Researcher: What is the target, and where does the binder sit?

Modeller: It is a YcxB family protein from Radiobacillus deserti, possibly just one domain. A 76-residue minibinder lays two helices across a largely hydrophobic helical surface. The structures and effects discussed here are computed, and remain unverified by measurement.

Researcher: The target sequence is MVESVNFKYVPLKRWKKEGSSHLFYVMLGMATFYISAKNEGTISMLLFITSGSLFLSGLYHAIYYFRLPDKDYVRINDAEIIIYRGSFSKKRILFSKISKAVEMDRKIVIHIGSPYYEEIIYTEWLSEADVRVLRRELFQKVPEEAIK

The starting binder is NEEEEEEEEEDEEEAERRRRMRQRFMQALTAILLALLVVLNLAQADENRDRNPETARASTALAVVLLVALIAELNQ

This is the structural model for those sequences.
């Protein structure tokens, strides 16, 4: 079994702020839906569809942001690093394909190939302890000529 | 083989561009829905101005709040 290390999103005020904004959009969708239910016609039908769409989209995003600290952001195993960018997006990067990895203020930039394709790990989205472990694991497994 | 390496790099670059476009679209979707709701609530208010003035006032108030929300969304 390939052993892996998982790093979760740190609880940030930003995540709560984004979740609350979308929850407010949910409430606006419900209010519009309620008022429109008292009317008939084409405009009322469009309001039902549009407010329903805002309700569903807002609810999805609110739950996503409020649950973000329970989700993995980065996973490292012996062969690859996996970066999760939301519910539907992940990027797998083989250590053998990394041409260089650079740590900057608040981020680690991973360069793949030539011309460079870049992936960024935002260290501000990880706890300080997790950043230390991530740095150790990443730079231990990246080829030495790729470390800068 | 450099041709295969270049094709892989183009595929990875294309995948990132598609991901960025999807991300931009998802962020814009909320703004589009808010804009549609503003317009539709104003239309409902006009439709109900004489027949149901309480509904017209509520729809107008909601349109104003939705417009403020839209401006805030566009400025973040």
């Amino acid at each position: 079994m390939v052993e892996s290390v998982n790093f979760k999103y740190v609880p940030l005020k930003r995540w709560k702020k984004e979740g609350s904004s979308h929850l407010f959009y949910v409430m606006l969708g419900m209010a519009t839906f309620y008022i429109s239910a008292k009317n008939e016609g084409t405009i009322s039908m469009l309001l039902f569809i549009t407010s329903g769409s805002l309700f569903l989209s807002g609810l999805y995003h609110a739950i996503y942001y409020f649950r973000l600290p329970d989700k993995d952001y980065v996973r490292i195993n012996d062969a690859e690093i996996i970066i999760y960018r939301g519910s539907f997006s992940k990027k797998r990067i083989l250590f053998s394909k990394i041409s260089k990895a650079v740590e900057m203020d608040r981020k680690i930039v991973i360069h793949i190939g030539s011309p460079y394709y870049e992936e960024i790990i935002y260290t501000e989205w990880l706890s300080e302890a997790d950043v230390r472990v991530l740095r150790r694991e990443l730079f231990q497994k990246v080829p030495e000529e790729a470390i800068k | 083989n450099e041709e295969e390496e270049e094709e892989e790099e183009e595929d990875e670059e294309e995948a990132e561009r598609r991901r960025r476009m999807r991300q931009r679209f998802m962020q814009a979707l909320t703004a589009i829905l808010l804009a549609l709701l503003v317009v539709l609530n104003l239309a409902q208010a006009d439709e109900n101005r004489d027949r149901n003035p309480e509904t017209a006032r509520a729809s107008t108030a909601l349109a104003v709040v939705l417009l403020v929300a839209l401006i805030a969304e566009l400025n973040q």

Does L66->S, in the binder's second helix, reduce its affinity for the target?

Modeller: No, predicted affinity increases, making this the running best. Leucine packs against target L28, which serine only grazes. Binder L37 moves onto L28 and A58 meets target I35, though other contacts lapse. A smaller side chain may let the helices settle better.

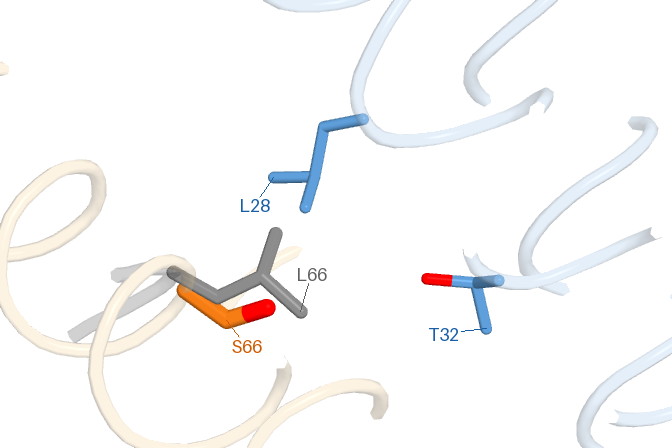
L66->S beside target L28 and T32, with the old side chain gray, the new one orange and target residues blue. Each close-up shows one of several predicted models, with close polar atoms joined by dashes; only those that persist from model to model count as bonds in the text.

Researcher: If E8->D/L34->F were adopted, would it be worth keeping?

Modeller: No, predicted binding declines. In the binder's opening loop, position 8 loses target P115. In the first helix, F34 reaches beyond target Y25 to L28 and L54, but binder T30, L33 and L36 lose packing. The ring may crowd them, though either substitution could be responsible.

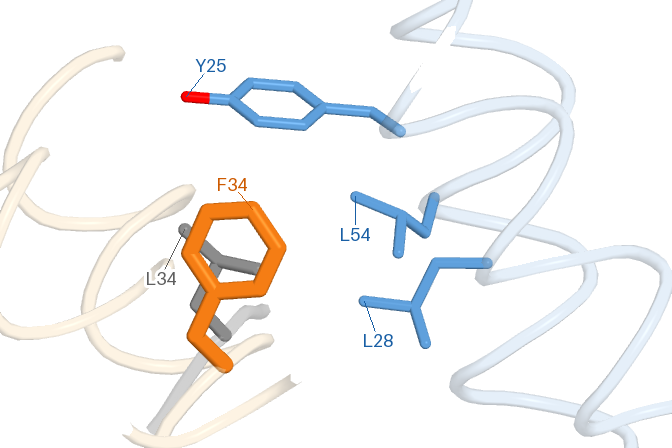
L34->F with target Y25, L28 and L54.

Researcher: Does R19->D/E73->V reduce binding?

Modeller: No, predicted binding rises greatly, and this becomes the running best. In the first helix, R19 sits near the like charges of target R85 and K91. In a shifted pose, D19 forms a salt bridge with R85 and hydrogen-bonds to target Y122. In the second helix, V73 gives up glutamate's hydrogen bond to target Y25. Replacing repulsion with attraction plausibly explains the gain, but neither substitution is isolated.

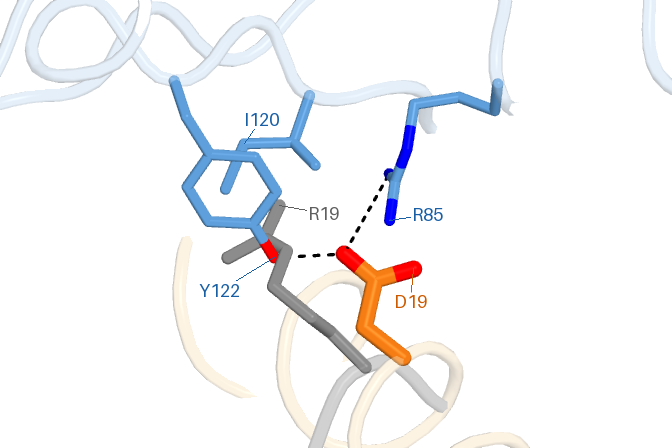
R19->D with target R85, I120 and Y122, the old binder laid onto the new pose.

Researcher: Would D11->E/E16->Q compromise the binder's hold?

Modeller: Yes, the predicted hold weakens sharply. Loop residue D11 hydrogen-bonds to target H111, and first-helix E16 forms a salt bridge with target K107. Neither replacement keeps a steady contact, and binder A15 loses target E118 and I120. The binder seems to loosen from the target's strands, through either substitution or both.

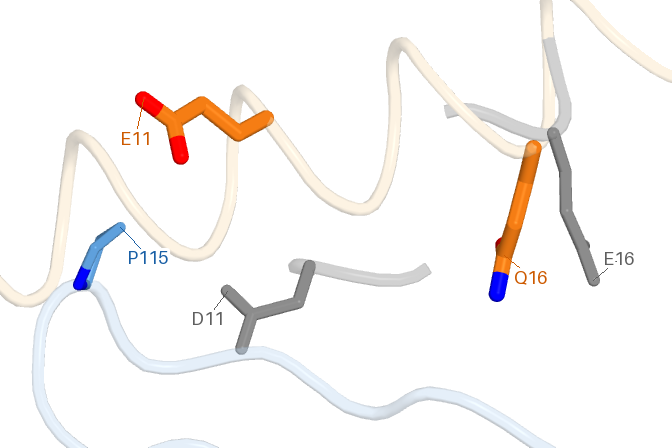
D11->E/E16->Q with target P115, the old binder laid onto the new pose.

Researcher: Does E13->T reduce affinity?

Modeller: No, predicted affinity increases, giving a new running best. This loop glutamate has no steady partner, whereas threonine brushes target V109, E118 and I120. Binder E16 also gains target Y122, and A69 gains target F24. A small, neutral residue may fit more easily beside acidic E118.

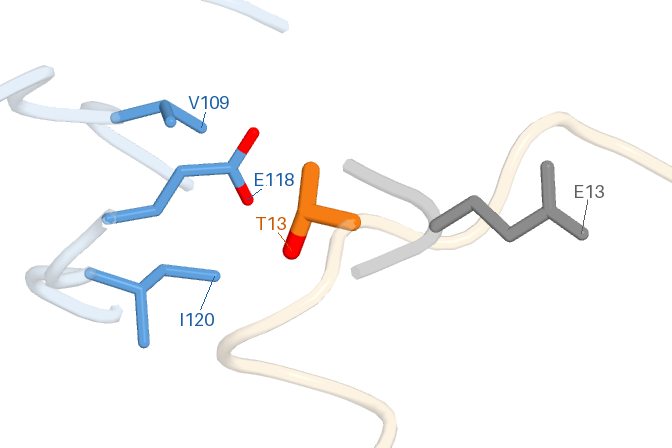
E13->T with target V109, E118 and I120.

Researcher: Would E47->K be worth adopting?

Modeller: No, predicted binding declines. First-helix E47 only skims target I43. Lysine forms a salt bridge with target E18, but in a different pose, which apparently suits the binder less overall.

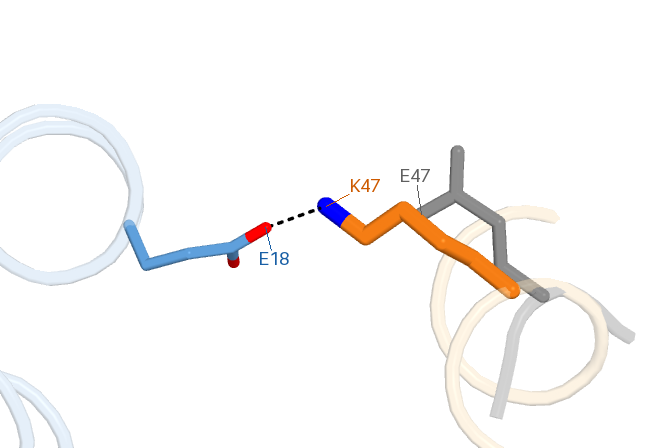
E47->K with target E18, the old binder laid onto the new pose.

Researcher: Does E6->V/L33->K reduce binding?

Modeller: No, predicted binding holds, and the running best stands. Loop position 6 has no steady contact either way. First-helix L33 packs against target S53 and L54. Lysine keeps L54 and hydrogen-bonds to target S53 and S57, its long stem and polar tip perhaps suiting this mixed surface.

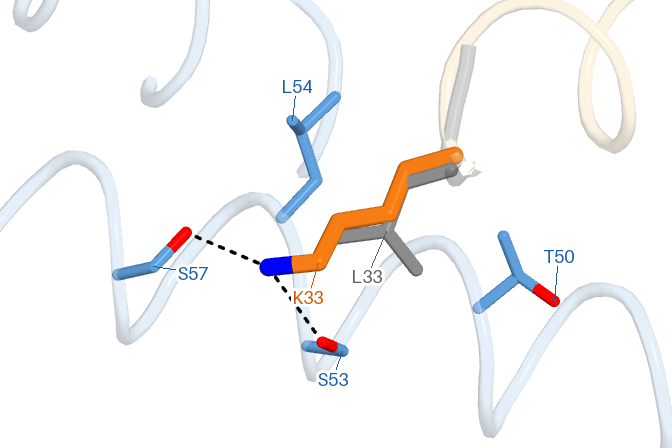
L33->K with target T50, S53, L54 and S57.

Researcher: Would E14->K/S59->E compromise the hold?

Modeller: Unlikely; the predicted hold is similar, so neither is kept. First-helix position 14 sheds a like-charge pairing with target E118 and keeps its backbone hydrogen bond there. In the second helix, E59 packs against target I35, which serine only brushes, and hydrogen-bonds to target N39. Binder R18 loses its bond to the E118 backbone, possibly offsetting these gains.

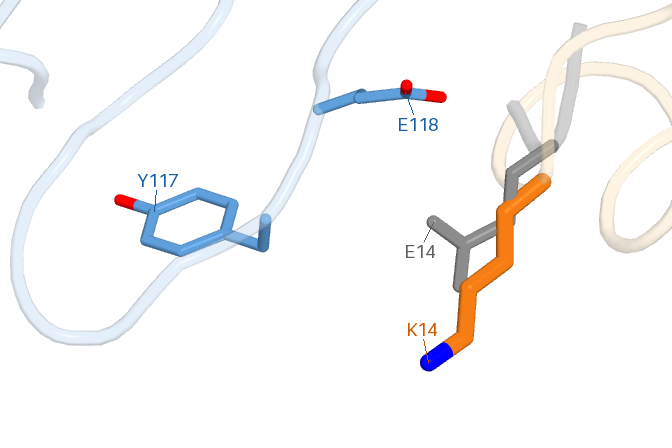
E14->K with target Y117 and E118.

Researcher: Does V65->I reduce affinity?

Modeller: No, predicted affinity is steady, and valine stays. Both side chains pack from the second helix against target F24, and the extra carbon finds no new partner.

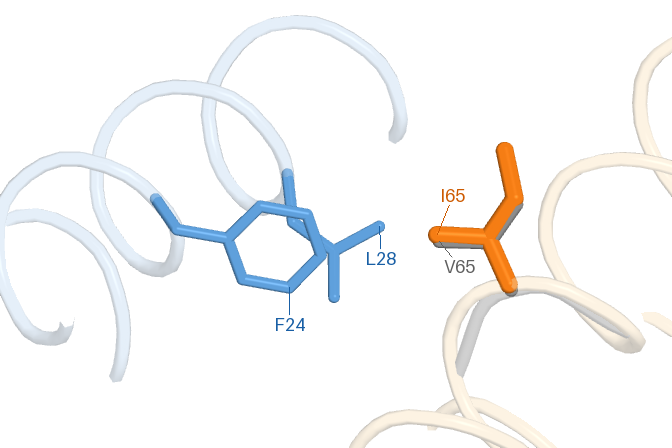
V65->I with target F24 and L28.

Researcher: Would E16->Q/A43->G be worth keeping?

Modeller: No, predicted binding falls steeply, and the pose changes. Q16 loses glutamate's contacts with target K107, I120 and Y122. G43 loses target I43, and glycine may also loosen the first helix. E16->Q now appears in two large declines, which makes it suspect, though it never comes alone.

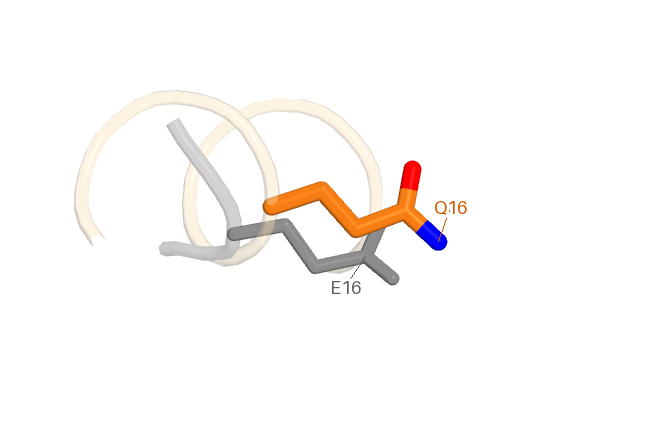
E16->Q, the old binder laid onto the new pose, with no target residue close enough to draw.

Researcher: Does V73->L reduce binding?

Modeller: No, predicted binding holds, so valine remains. Either residue just grazes target Y25. Binder L34 regains Y25 while A69 loses target F24, an apparently even trade.

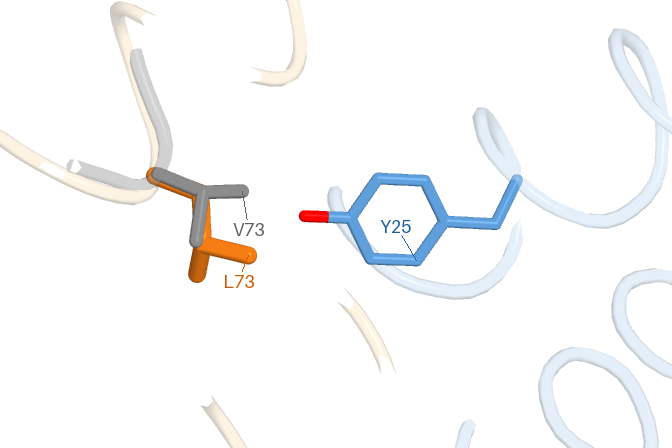
V73->L with target Y25.

Researcher: Would L62->N compromise the hold?

Modeller: Probably not; the modelled hold stays similar, and leucine is retained. From the second helix, it packs against target A31, T32 and I35. Asparagine keeps I35 and hydrogen-bonds to T32, which may repay the lost packing.

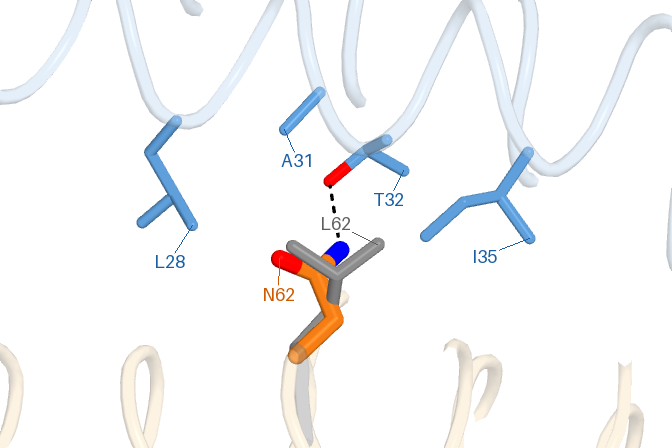
L62->N with target L28, A31, T32 and I35.

Researcher: Does V64->I reduce affinity?

Modeller: No, computed affinity is steady, and the running best stands. Neither residue at this second-helix position makes lasting contact with the target.

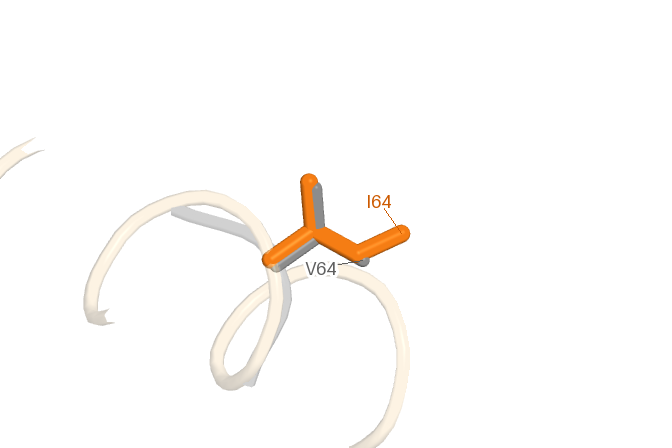
V64->I, with no target residue close enough to draw.

Researcher: Would E14->L/S59->G be worth adopting?

Modeller: Not especially; predicted binding barely changes. L14 keeps the backbone hydrogen bond to target E118, a bond that needs no particular side chain. Binder positions 58, 59 and 62 lose target I35, while binder Q44 gains target I43 and S44, perhaps compensating.

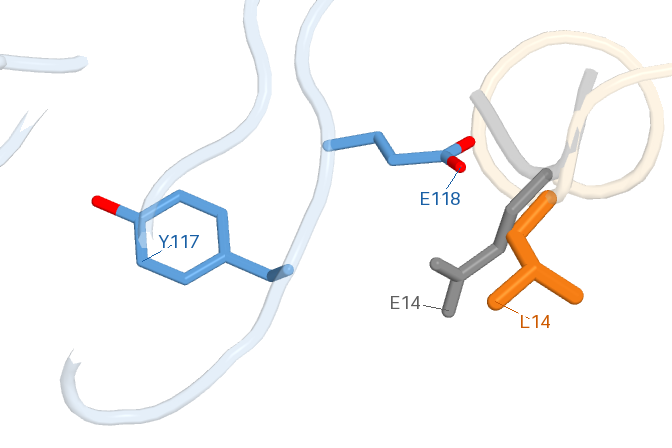
E14->L with target Y117 and E118.

Researcher: Does E16->M reduce binding?

Modeller: No, predicted binding holds, though glutamate stays. Methionine loses the salt bridge and target Y122 but still packs against target K107 and I120. Charge therefore seems dispensable here if packing survives, whereas both glutamine designs lose steady contact altogether.

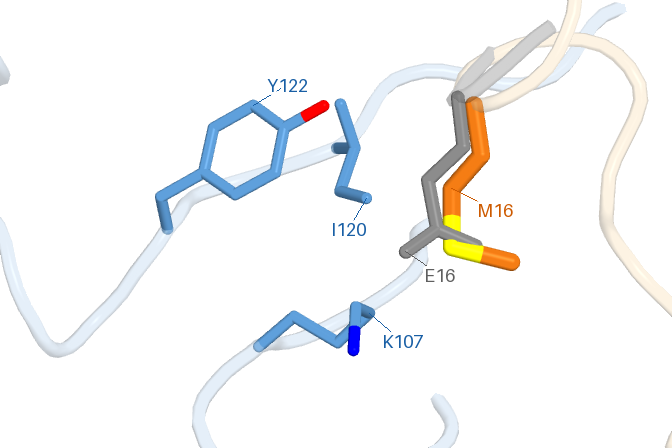
E16->M with target K107, I120 and Y122.

Researcher: Would S66->A compromise the hold?

Modeller: Unlikely; the predicted hold is about the same, and serine remains. Both only brush target L28, suggesting that serine's advantage over leucine comes from its size rather than its hydroxyl.

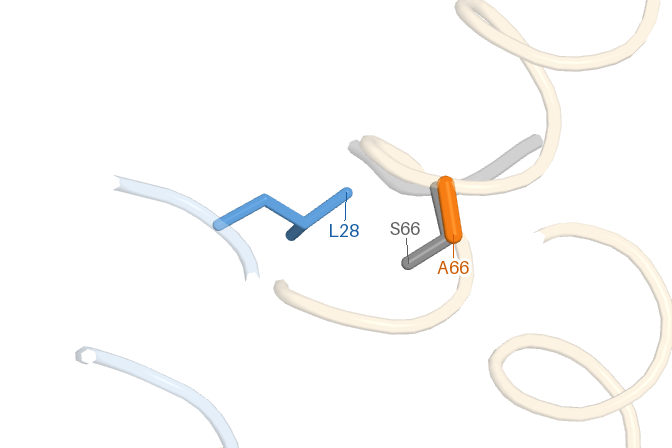
S66->A with target L28.

Researcher: Does V65->A reduce affinity?

Modeller: No, predicted affinity seems steady, and valine is kept. Alanine only skims target F24 and L28, and binder E16 loses target Y122. Since isoleucine performs similarly too, packing from this position seems to contribute little.

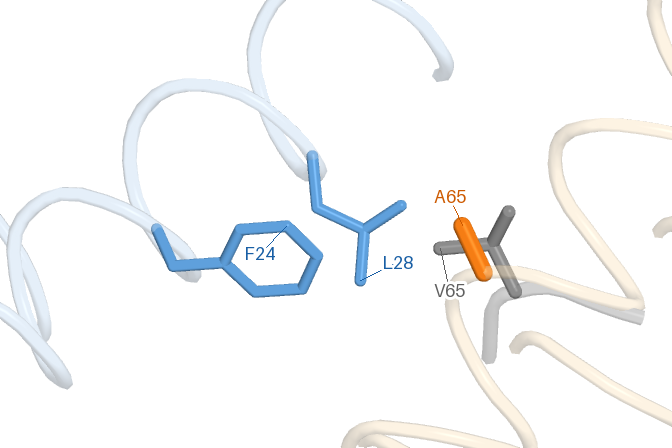
V65->A with target F24 and L28.

Researcher: Which design is best overall?

Modeller: The one carrying E13->T/R19->D/L66->S/E73->V. It is predicted to bind far better than the start, with a confidently modelled interface. Its sequence is NEEEEEEEEEDETEAERRDRMRQRFMQALTAILLALLVVLNLAQADENRDRNPETARASTALAVVSLVALIAVLNQ

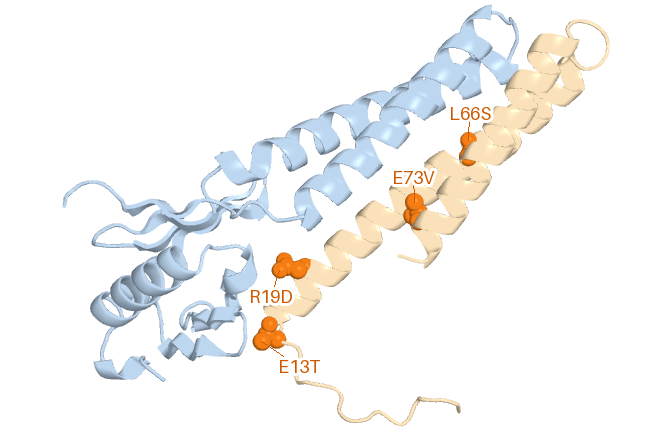
The final complex, with the target pale blue, the binder pale orange and side chains that differ from the start as orange spheres.

Researcher: What does this target want from a binder?

Modeller: The predictions favor contact with two regions. On the target's helices, binder L33, L36, L37 and L40 supply aliphatic packing against L28, L46, L47, T50 and L54, while binder L62 covers target A31, T32 and I35. Positions 33 and 62 also accept polar side chains that hydrogen-bond to nearby hydroxyls.

On the target's strands, the predictions favor an acid at binder 19 facing R85 and Y122, glutamate or methionine at 16 against K107 and I120, and threonine at 13. Binder 14 bonds through its backbone and tolerates varied side chains. Position 66 does best small, and 73 accepts valine or leucine.

They disfavor leucine at 66 and lysine at 47. Arginine at 19, glutamine at 16 and phenylalanine at 34 also look worth avoiding, although that evidence comes only from paired substitutions.